Stepwise mutation of an antibody Fv against an acyl carrier protein

The target was the acyl carrier protein from Methylobacter.

Target sequence: MTPQAEHHLTRDHIFTVMQAQLKKLADSYETIPEEIHWSDSIMTDLGFDSITVVELCCAVEEALQIKELPLNQWLNEQSEKDGERYTIASFVDLVLSANAPH

Starting Fv, numbered sequentially along each chain: VH: QVQLVQSGAEVKKPGSSVKVSCKASGGTFSLLEFSWVRQAPGQGLEWMGWISILMRATNYAQKFQGRVIITADESSNTAYMELNSLKSEDTAVYYCAKHAGSELGLTPGKKVGGLDIWGQGTMVTVSS VL: DIVLTQTPLSLPVSLGDQASISCRSSQSLVNRRGTNSLHWYLQKPGQSPKLLIYKVSNRASGVPDRFSGSGSGTDFTLKISRVEAEDLGVYFCSQDLKYMTVTFGAGTKLELK

In silico complex, binder last:
Amino acid sequence: MTPQAEHHLTRDHIFTVMQAQLKKLADSYETIPEEIHWSDSIMTDLGFDSITVVELCCAVEEALQIKELPLNQWLNEQSEKDGERYTIASFVDLVLSANAPH
Amino acid sequence: QVQLVQSGAEVKKPGSSVKVSCKASGGTFSLLEFSWVRQAPGQGLEWMGWISILMRATNYAQKFQGRVIITADESSNTAYMELNSLKSEDTAVYYCAKHAGSELGLTPGKKVGGLDIWGQGTMVTVSS
Amino acid sequence: DIVLTQTPLSLPVSLGDQASISCRSSQSLVNRRGTNSLHWYLQKPGQSPKLLIYKVSNRASGVPDRFSGSGSGTDFTLKISRVEAEDLGVYFCSQDLKYMTVTFGAGTKLELK
């Protein structure tokens, strides 16, 4: 069926990595709350500017050893939402879906 | 080096709208973030709103909420500010300004503060 | 909303004088990491504003060392050790503590006596 079963990342593992990367970036940016939650918006709750979003993407790619996240597709999808958008959960789901075996 | 060039002066009647353009050159447009700031004759600086090109997000000062629309066109590297339902009190010079840190590239991940690059300003006169 | 109050609103000087401009915030500008989101701009007559000092005390590129900024929390000061003719104009403080939002002080006009 799908060969991706051999190299799966879990949502919890991706979240843990993302928390580590967000804390590293927070040392440079001054706006990150002490607790980071699934429902936090990278934009409105964490206050990341455009460069920091790109840096987070790159840091997550490097930490999880994945080649390229479809960041532009995710940005387009998130920009069209009316409710909560740019959430940690949505970024984790991007990473999960993009990490399918080739 | 980022440079910001704004559209020319405009004379408008009360009740009409104005759309000011701000063309950016240098840097990577999608990583830029802008504010629009106005200055009435003899007065101080008044922040109107902000845009992130990458995140396609805006935030407006409460005073202008419902009247101001800030947009961008990546194909022309141009940001826009539209102000509707003009009144004589809207007579001012309108500036676009780039938030520092975006496009600085000096130390990726470090935030310089403030508005480091400003357009030349666009005079909008509202009179009957 | 964060309000910035500048004093004085007008500061007459002679060239060579030291000048001091105050900016007071209605709430603390210290973020969680101990840095302050307070900036200074100079607007010379007929020109756009220019960033002078960012994050309280960091001079922007090309700003002479006679300009210095200090302060923390709610009280901030811009000093010019020896005023030169090119320093004349209006000085604004601003804050951007919350991402996506900016406010300005009313300005201080530095002018010759």

All structures and all effects on binding here were computed predictions, judged from the modelled interface and not measured.

Step 1 combined heavy E33D with light R33T and scored below the starting design. Heavy Glu33 had hydrogen-bonded to the side chain and backbone of target Ser50, and light Arg33 had rested against target Glu30. The variant could not be placed reliably on the target. Either shorter side chain may have fallen out of reach, and the starting design remained the parent.

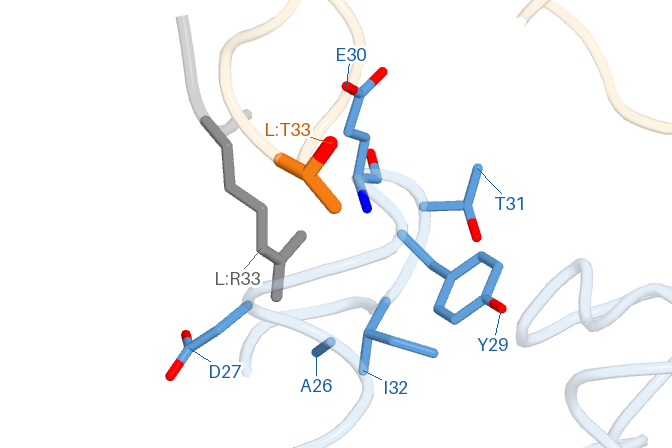
Light R33T overlaid on the parent's pose near target Ala26, Glu30 and Thr31, with the old side chain gray, the new one orange and target residues blue. Only one of the repeated predictions is pictured each time, with dashes for its possible hydrogen bonds; the text goes by what most predictions agree on, which may be fewer bonds.

Step 2, light R32A, ranked far worse and was dropped. The arginine, in CDR-L1, had lain against target Pro33, and the alanine variant had no dependable binding mode. That contact alone did not explain so large a loss.

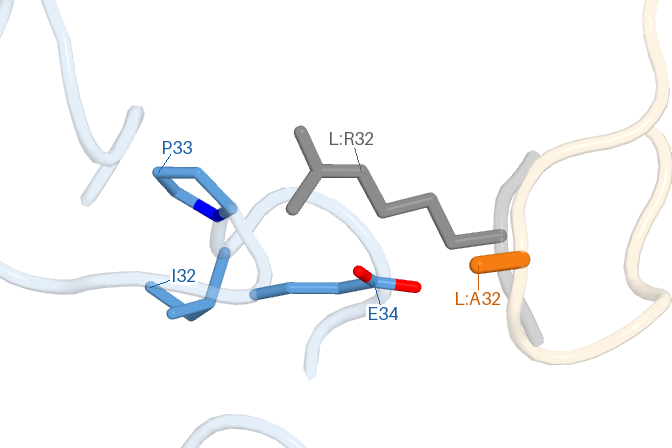
Light R32A overlaid on the parent's pose beside target Ile32, Pro33 and Glu34.

Step 3 tried heavy S102A in CDR-H3, and the ranking was essentially unchanged. The serine had made no consistent contact, while alanine just grazed target Ile51. Heavy Leu104 gained a contact with target Glu55, and light Lys55 lost its salt bridge to target Glu30, changes that may have offset each other. The mutation was not kept.

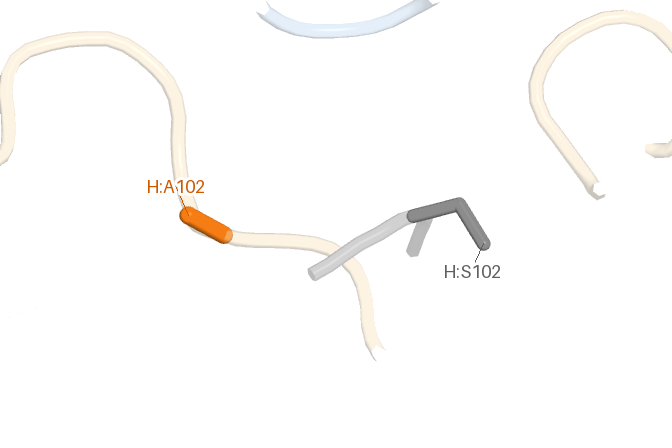
Heavy S102A with the parent overlaid on the new pose and no target residue near enough to draw.

With heavy M55L in step 4, the modelled interaction got weaker. This CDR-H2 methionine had sat among target Met43, Val53 and Tyr86, with its backbone hydrogen-bonded to the tyrosine. The variant's placement was uncertain. Leucine is also hydrophobic, but it is shorter and branched, so reach or shape probably mattered here. The parent stayed.

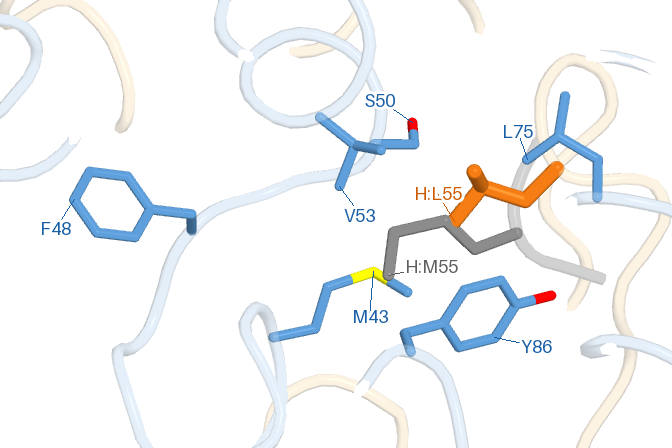
Heavy M55L among target Met43, Phe48, Val53 and Tyr86.

Step 5 paired heavy L54F with heavy M55W and gave a better predicted binder. Heavy Phe54 kept the leucine's contacts with target Ser50 and Leu75 and exchanged target Val54 for Val53 and Leu71. Heavy Trp55 retained the methionine's contacts and also reached target Ile42, Phe48, Trp74 and Leu75. It added a hydrogen bond to the backbone of target Phe48, which an indole NH can donate and a methionine side chain cannot.

Heavy Glu33 and Ser52 lost their hydrogen bonds to the side chain of target Ser50. Fuller packing of this hydrophobic surface plausibly outweighed that loss, although neither ring could be credited alone. The double mutant became the parent.

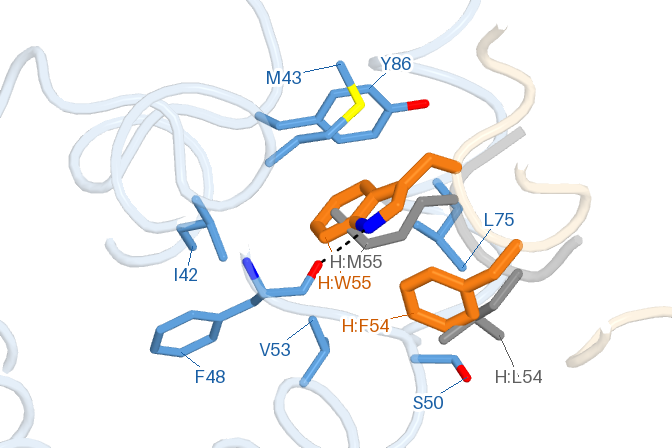
Heavy L54F and M55W with target Ile42, Met43, Phe48, Val53, Leu75 and Tyr86.

Step 6, heavy F54H with light N31G, scored far below the parent and was discarded. Heavy Phe54 had lain against target Ser50, Val53, Leu71 and Leu75, whereas light Asn31 had only brushed target Glu30 and Thr31. No reliable complex emerged. A polar imidazole may have suited that mostly nonpolar patch poorly, though glycine could also have loosened CDR-L1.

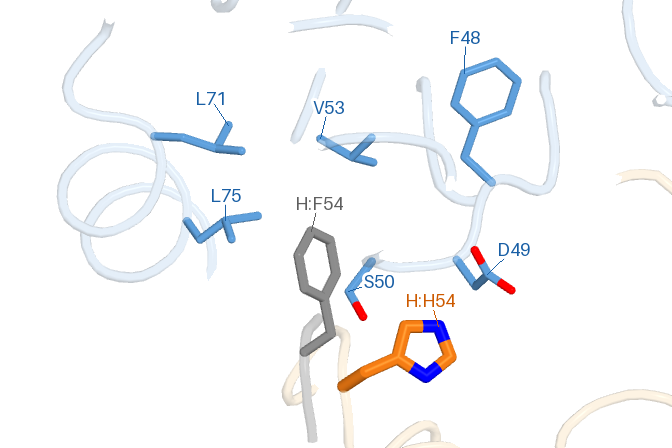
Heavy F54H beside target Ser50, Val53, Leu71 and Leu75.

In step 7, heavy F54H came with heavy P108G, and the pair ranked far worse. Heavy Pro108 had made only glancing contact with target Ser28, and the variant again had no trustworthy placement. The histidine shared with step 6 was the likeliest cause, but it was never tested alone. Neither mutation was retained.

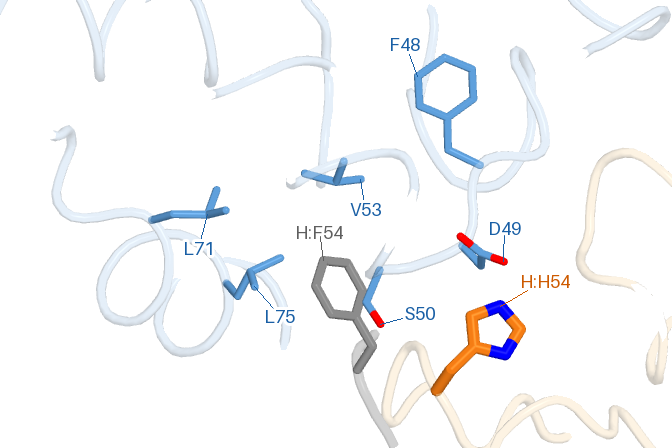
Heavy F54H with target Phe48, Asp49, Ser50, Val53, Leu71 and Leu75.

Step 8 introduced heavy R56S and heavy G109D, which weakened the modelled interaction. Heavy Arg56 had stretched along target Leu75 and Ser79 and hydrogen-bonded to target Asn76, and serine kept none of this. Heavy Asp109 lost the glycine's faint contact with target Ser28. Light Arg32 gained a hydrogen bond to the backbone of target Glu35 and light Arg33 met target Thr31, apparently without making up the difference. The parent was unchanged.

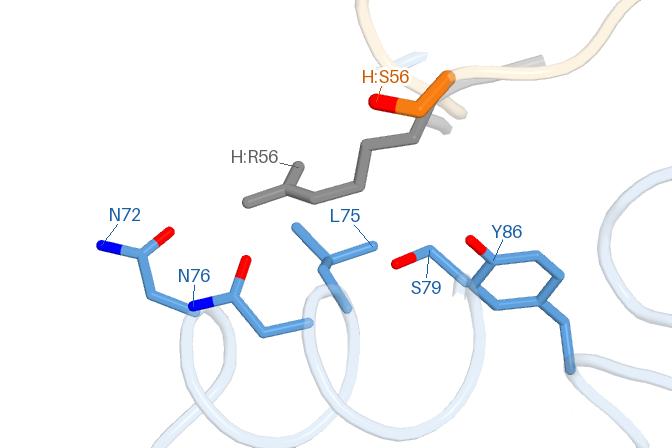
Heavy R56S near target Leu75, Asn76 and Ser79.

Step 9, heavy W55M with heavy A57M, produced a far poorer predicted binder and was set aside. It removed the indole that had spanned the hydrophobic patch and bonded to the backbone of target Phe48, and it enlarged an alanine already touching target Met43. The variant could not be positioned with confidence. Lost packing, crowding or both could have been responsible.

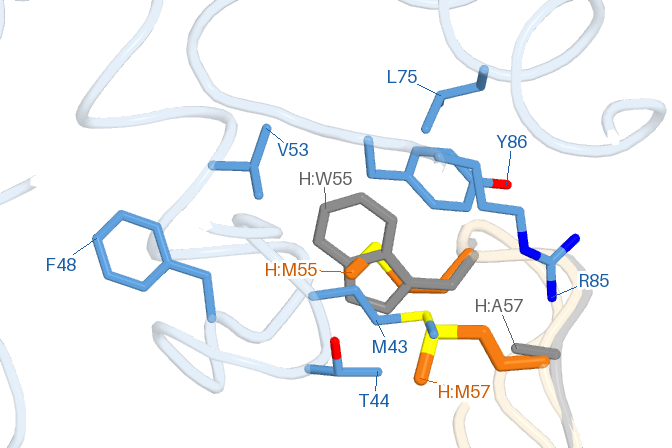
Heavy W55M and A57M overlaid on the parent's pose near target Met43, Phe48, Leu75 and Tyr86.

Step 10 combined heavy S102L with light S37N and scored above the parent. Heavy Ser102 had only skimmed target Ile51, while leucine packed against it, a natural pairing of aliphatic side chains. Light position 37 made no consistent contact before or after. The contacts pointed to the leucine, but an indirect effect of the asparagine was not excluded. Both were carried forward.

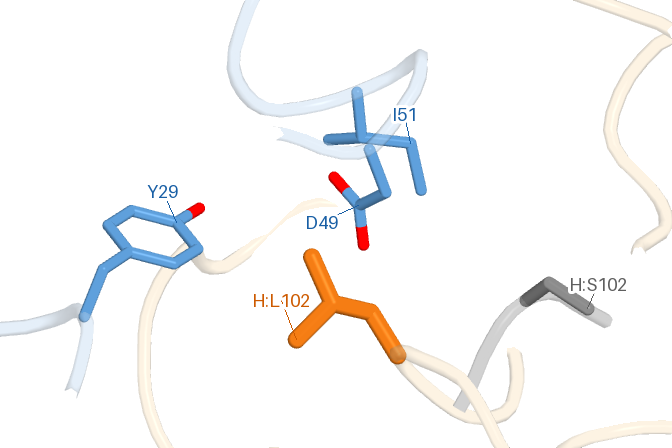
Heavy S102L near target Tyr29, Asp49 and Ile51, with the parent overlaid on the new pose.

Light Y99L, in step 11, ranked worse. This CDR-L3 tyrosine had covered target Met43 and Gly47, but leucine reached only the glycine, and heavy Ala57 also lost touch with target Met43. Light Arg32 gained a salt bridge to target Asp40 and a hydrogen bond to the backbone of target Glu35, and light Arg33 met target Ile32. Covering target Met43 seemed to be worth more than these additions, and the tyrosine stayed.

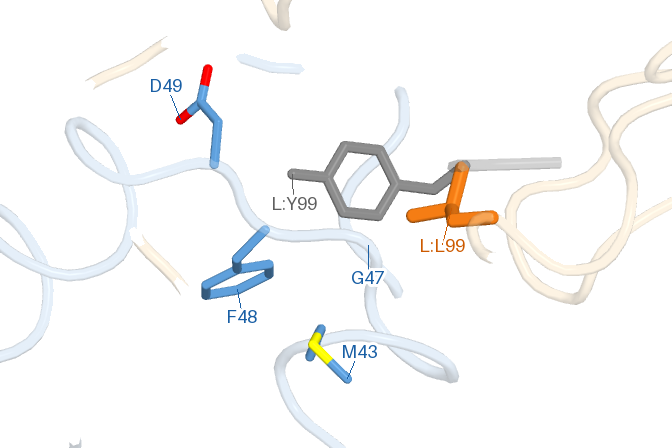
Light Y99L beside target Met43, Gly47, Phe48 and Asp49.

Step 12 made heavy R56V and light M100W, and the variant scored below the parent. Valine still touched target Ser79 but lost target Leu75 and the hydrogen bond to target Asn76. Light Trp100 contacted target Thr44, as the methionine had. Heavy Trp50 gained a contact with target Met43 while light Tyr99 lost its own, and light Arg32 formed a salt bridge with target Asp40. As in step 8, shortening heavy Arg56 was a plausible but unisolated cause. Both mutations were dropped.

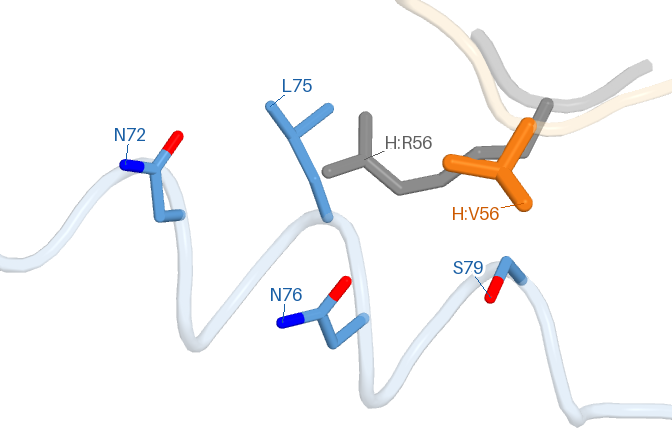
Heavy R56V near target Asn72, Leu75, Asn76 and Ser79.

With heavy I53P in step 13, the modelled interaction got stronger. Neither residue made a lasting contact with the target, but the backbone of heavy Leu31 gained a hydrogen bond to target Ser50. Proline restricts the backbone and may have steadied CDR-H2 just before heavy Phe54 and Trp55, so the benefit was probably indirect. This variant became the parent.

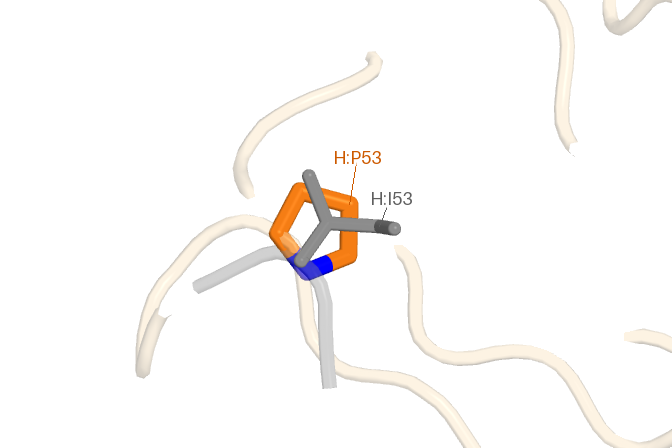
Heavy I53P, with no target residue near enough to draw.

Step 14 brought together heavy F54S, heavy R56Y and light L97M, and it ranked far worse. It removed the ring lying against target Val53, Leu71 and Leu75, along with the arginine bonded to target Asn76. Light Leu97 had made no regular contact. With no credible binding mode to inspect, the CDR-H2 changes were only the likelier explanation, and none of the three was kept.

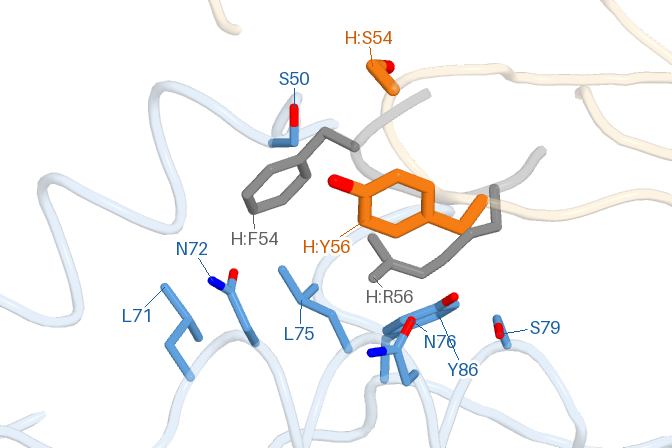
Heavy F54S and R56Y with target Ser50, Leu71, Leu75, Asn76 and Ser79.

Step 15 brought together heavy G101H, heavy G113R and light R33S, and it ranked better. Heavy Gly101 had scarcely reached target Asp49 and Ile51, whereas histidine settled against the isoleucine. Heavy position 113 had no stable contact in either form, and light Ser33 gave up the arginine's contact with target Ala26. Added cover for target Ile51 was a reasonable explanation, though the mutations were not separated. All three were kept.

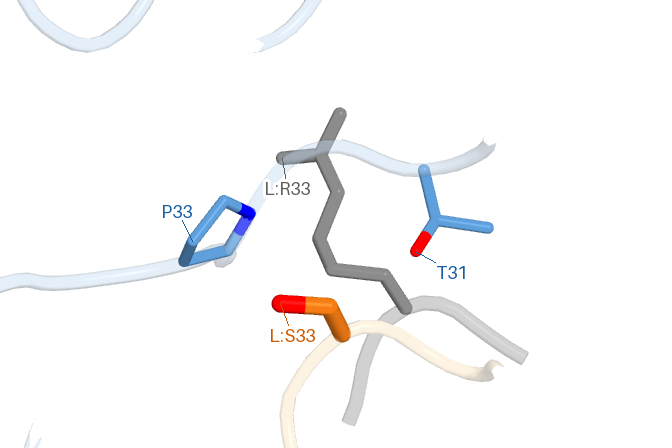
Light R33S near target Thr31 and Pro33, with the parent overlaid on the new pose.

The design from step 15 was the best overall. It scored far above the start, and its interface was predicted with confidence. It carried heavy I53P, L54F, M55W, G101H, S102L and G113R, with light R33S and S37N.

Final Fv: VH: QVQLVQSGAEVKKPGSSVKVSCKASGGTFSLLEFSWVRQAPGQGLEWMGWISPFWRATNYAQKFQGRVIITADESSNTAYMELNSLKSEDTAVYYCAKHAHLELGLTPGKKVRGLDIWGQGTMVTVSS VL: DIVLTQTPLSLPVSLGDQASISCRSSQSLVNRSGTNNLHWYLQKPGQSPKLLIYKVSNRASGVPDRFSGSGSGTDFTLKISRVEAEDLGVYFCSQDLKYMTVTFGAGTKLELK

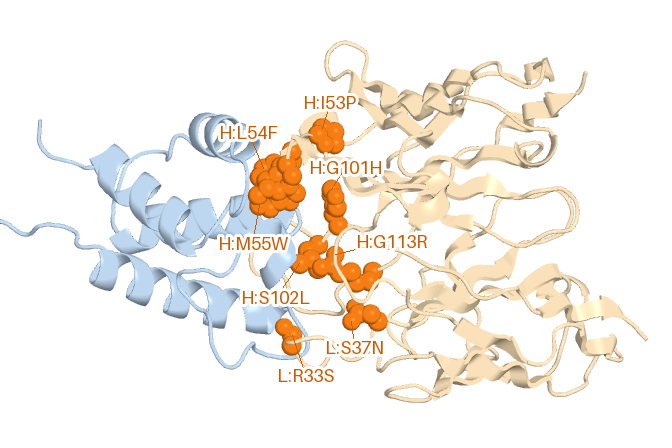
The whole final complex, with the target pale blue, the binder pale orange and side chains that differ from the start as orange spheres.

The predictions favored large aromatic side chains in CDR-H2 against the target's hydrophobic surface. Heavy Phe54 lay against target Val53, Leu71 and Leu75. Heavy Trp55 spanned target Ile42, Met43, Val53, Trp74, Leu75 and Tyr86 while hydrogen-bonding to the backbone of target Phe48. Beside them, the preferred designs had proline at heavy 53, a long hydrogen-bond donor such as arginine at heavy 56 to reach target Asn76, and a small alanine at heavy 57.

Around that core, the predictions favored designs with enough bulk in CDR-H3 to cover target Ile51. In the final model heavy His101 and Leu104 did this, rather than heavy Leu102. Tyrosine was preferred to leucine at light 99, over target Met43 and Gly47, while heavy Leu31 and Glu33 supplied hydrogen bonds to target Ser50.

The changes to avoid, several of them seen only in combination, were polar or small residues at heavy 54, aliphatic ones at heavy 55 and short ones at heavy 56. Alanine at light 32 was also strongly disfavored in the starting design, although that position was not among the final contacts. New polar contacts from CDR-L1 did not rescue predicted binding in variants that had lost packing around target Met43 or Leu75.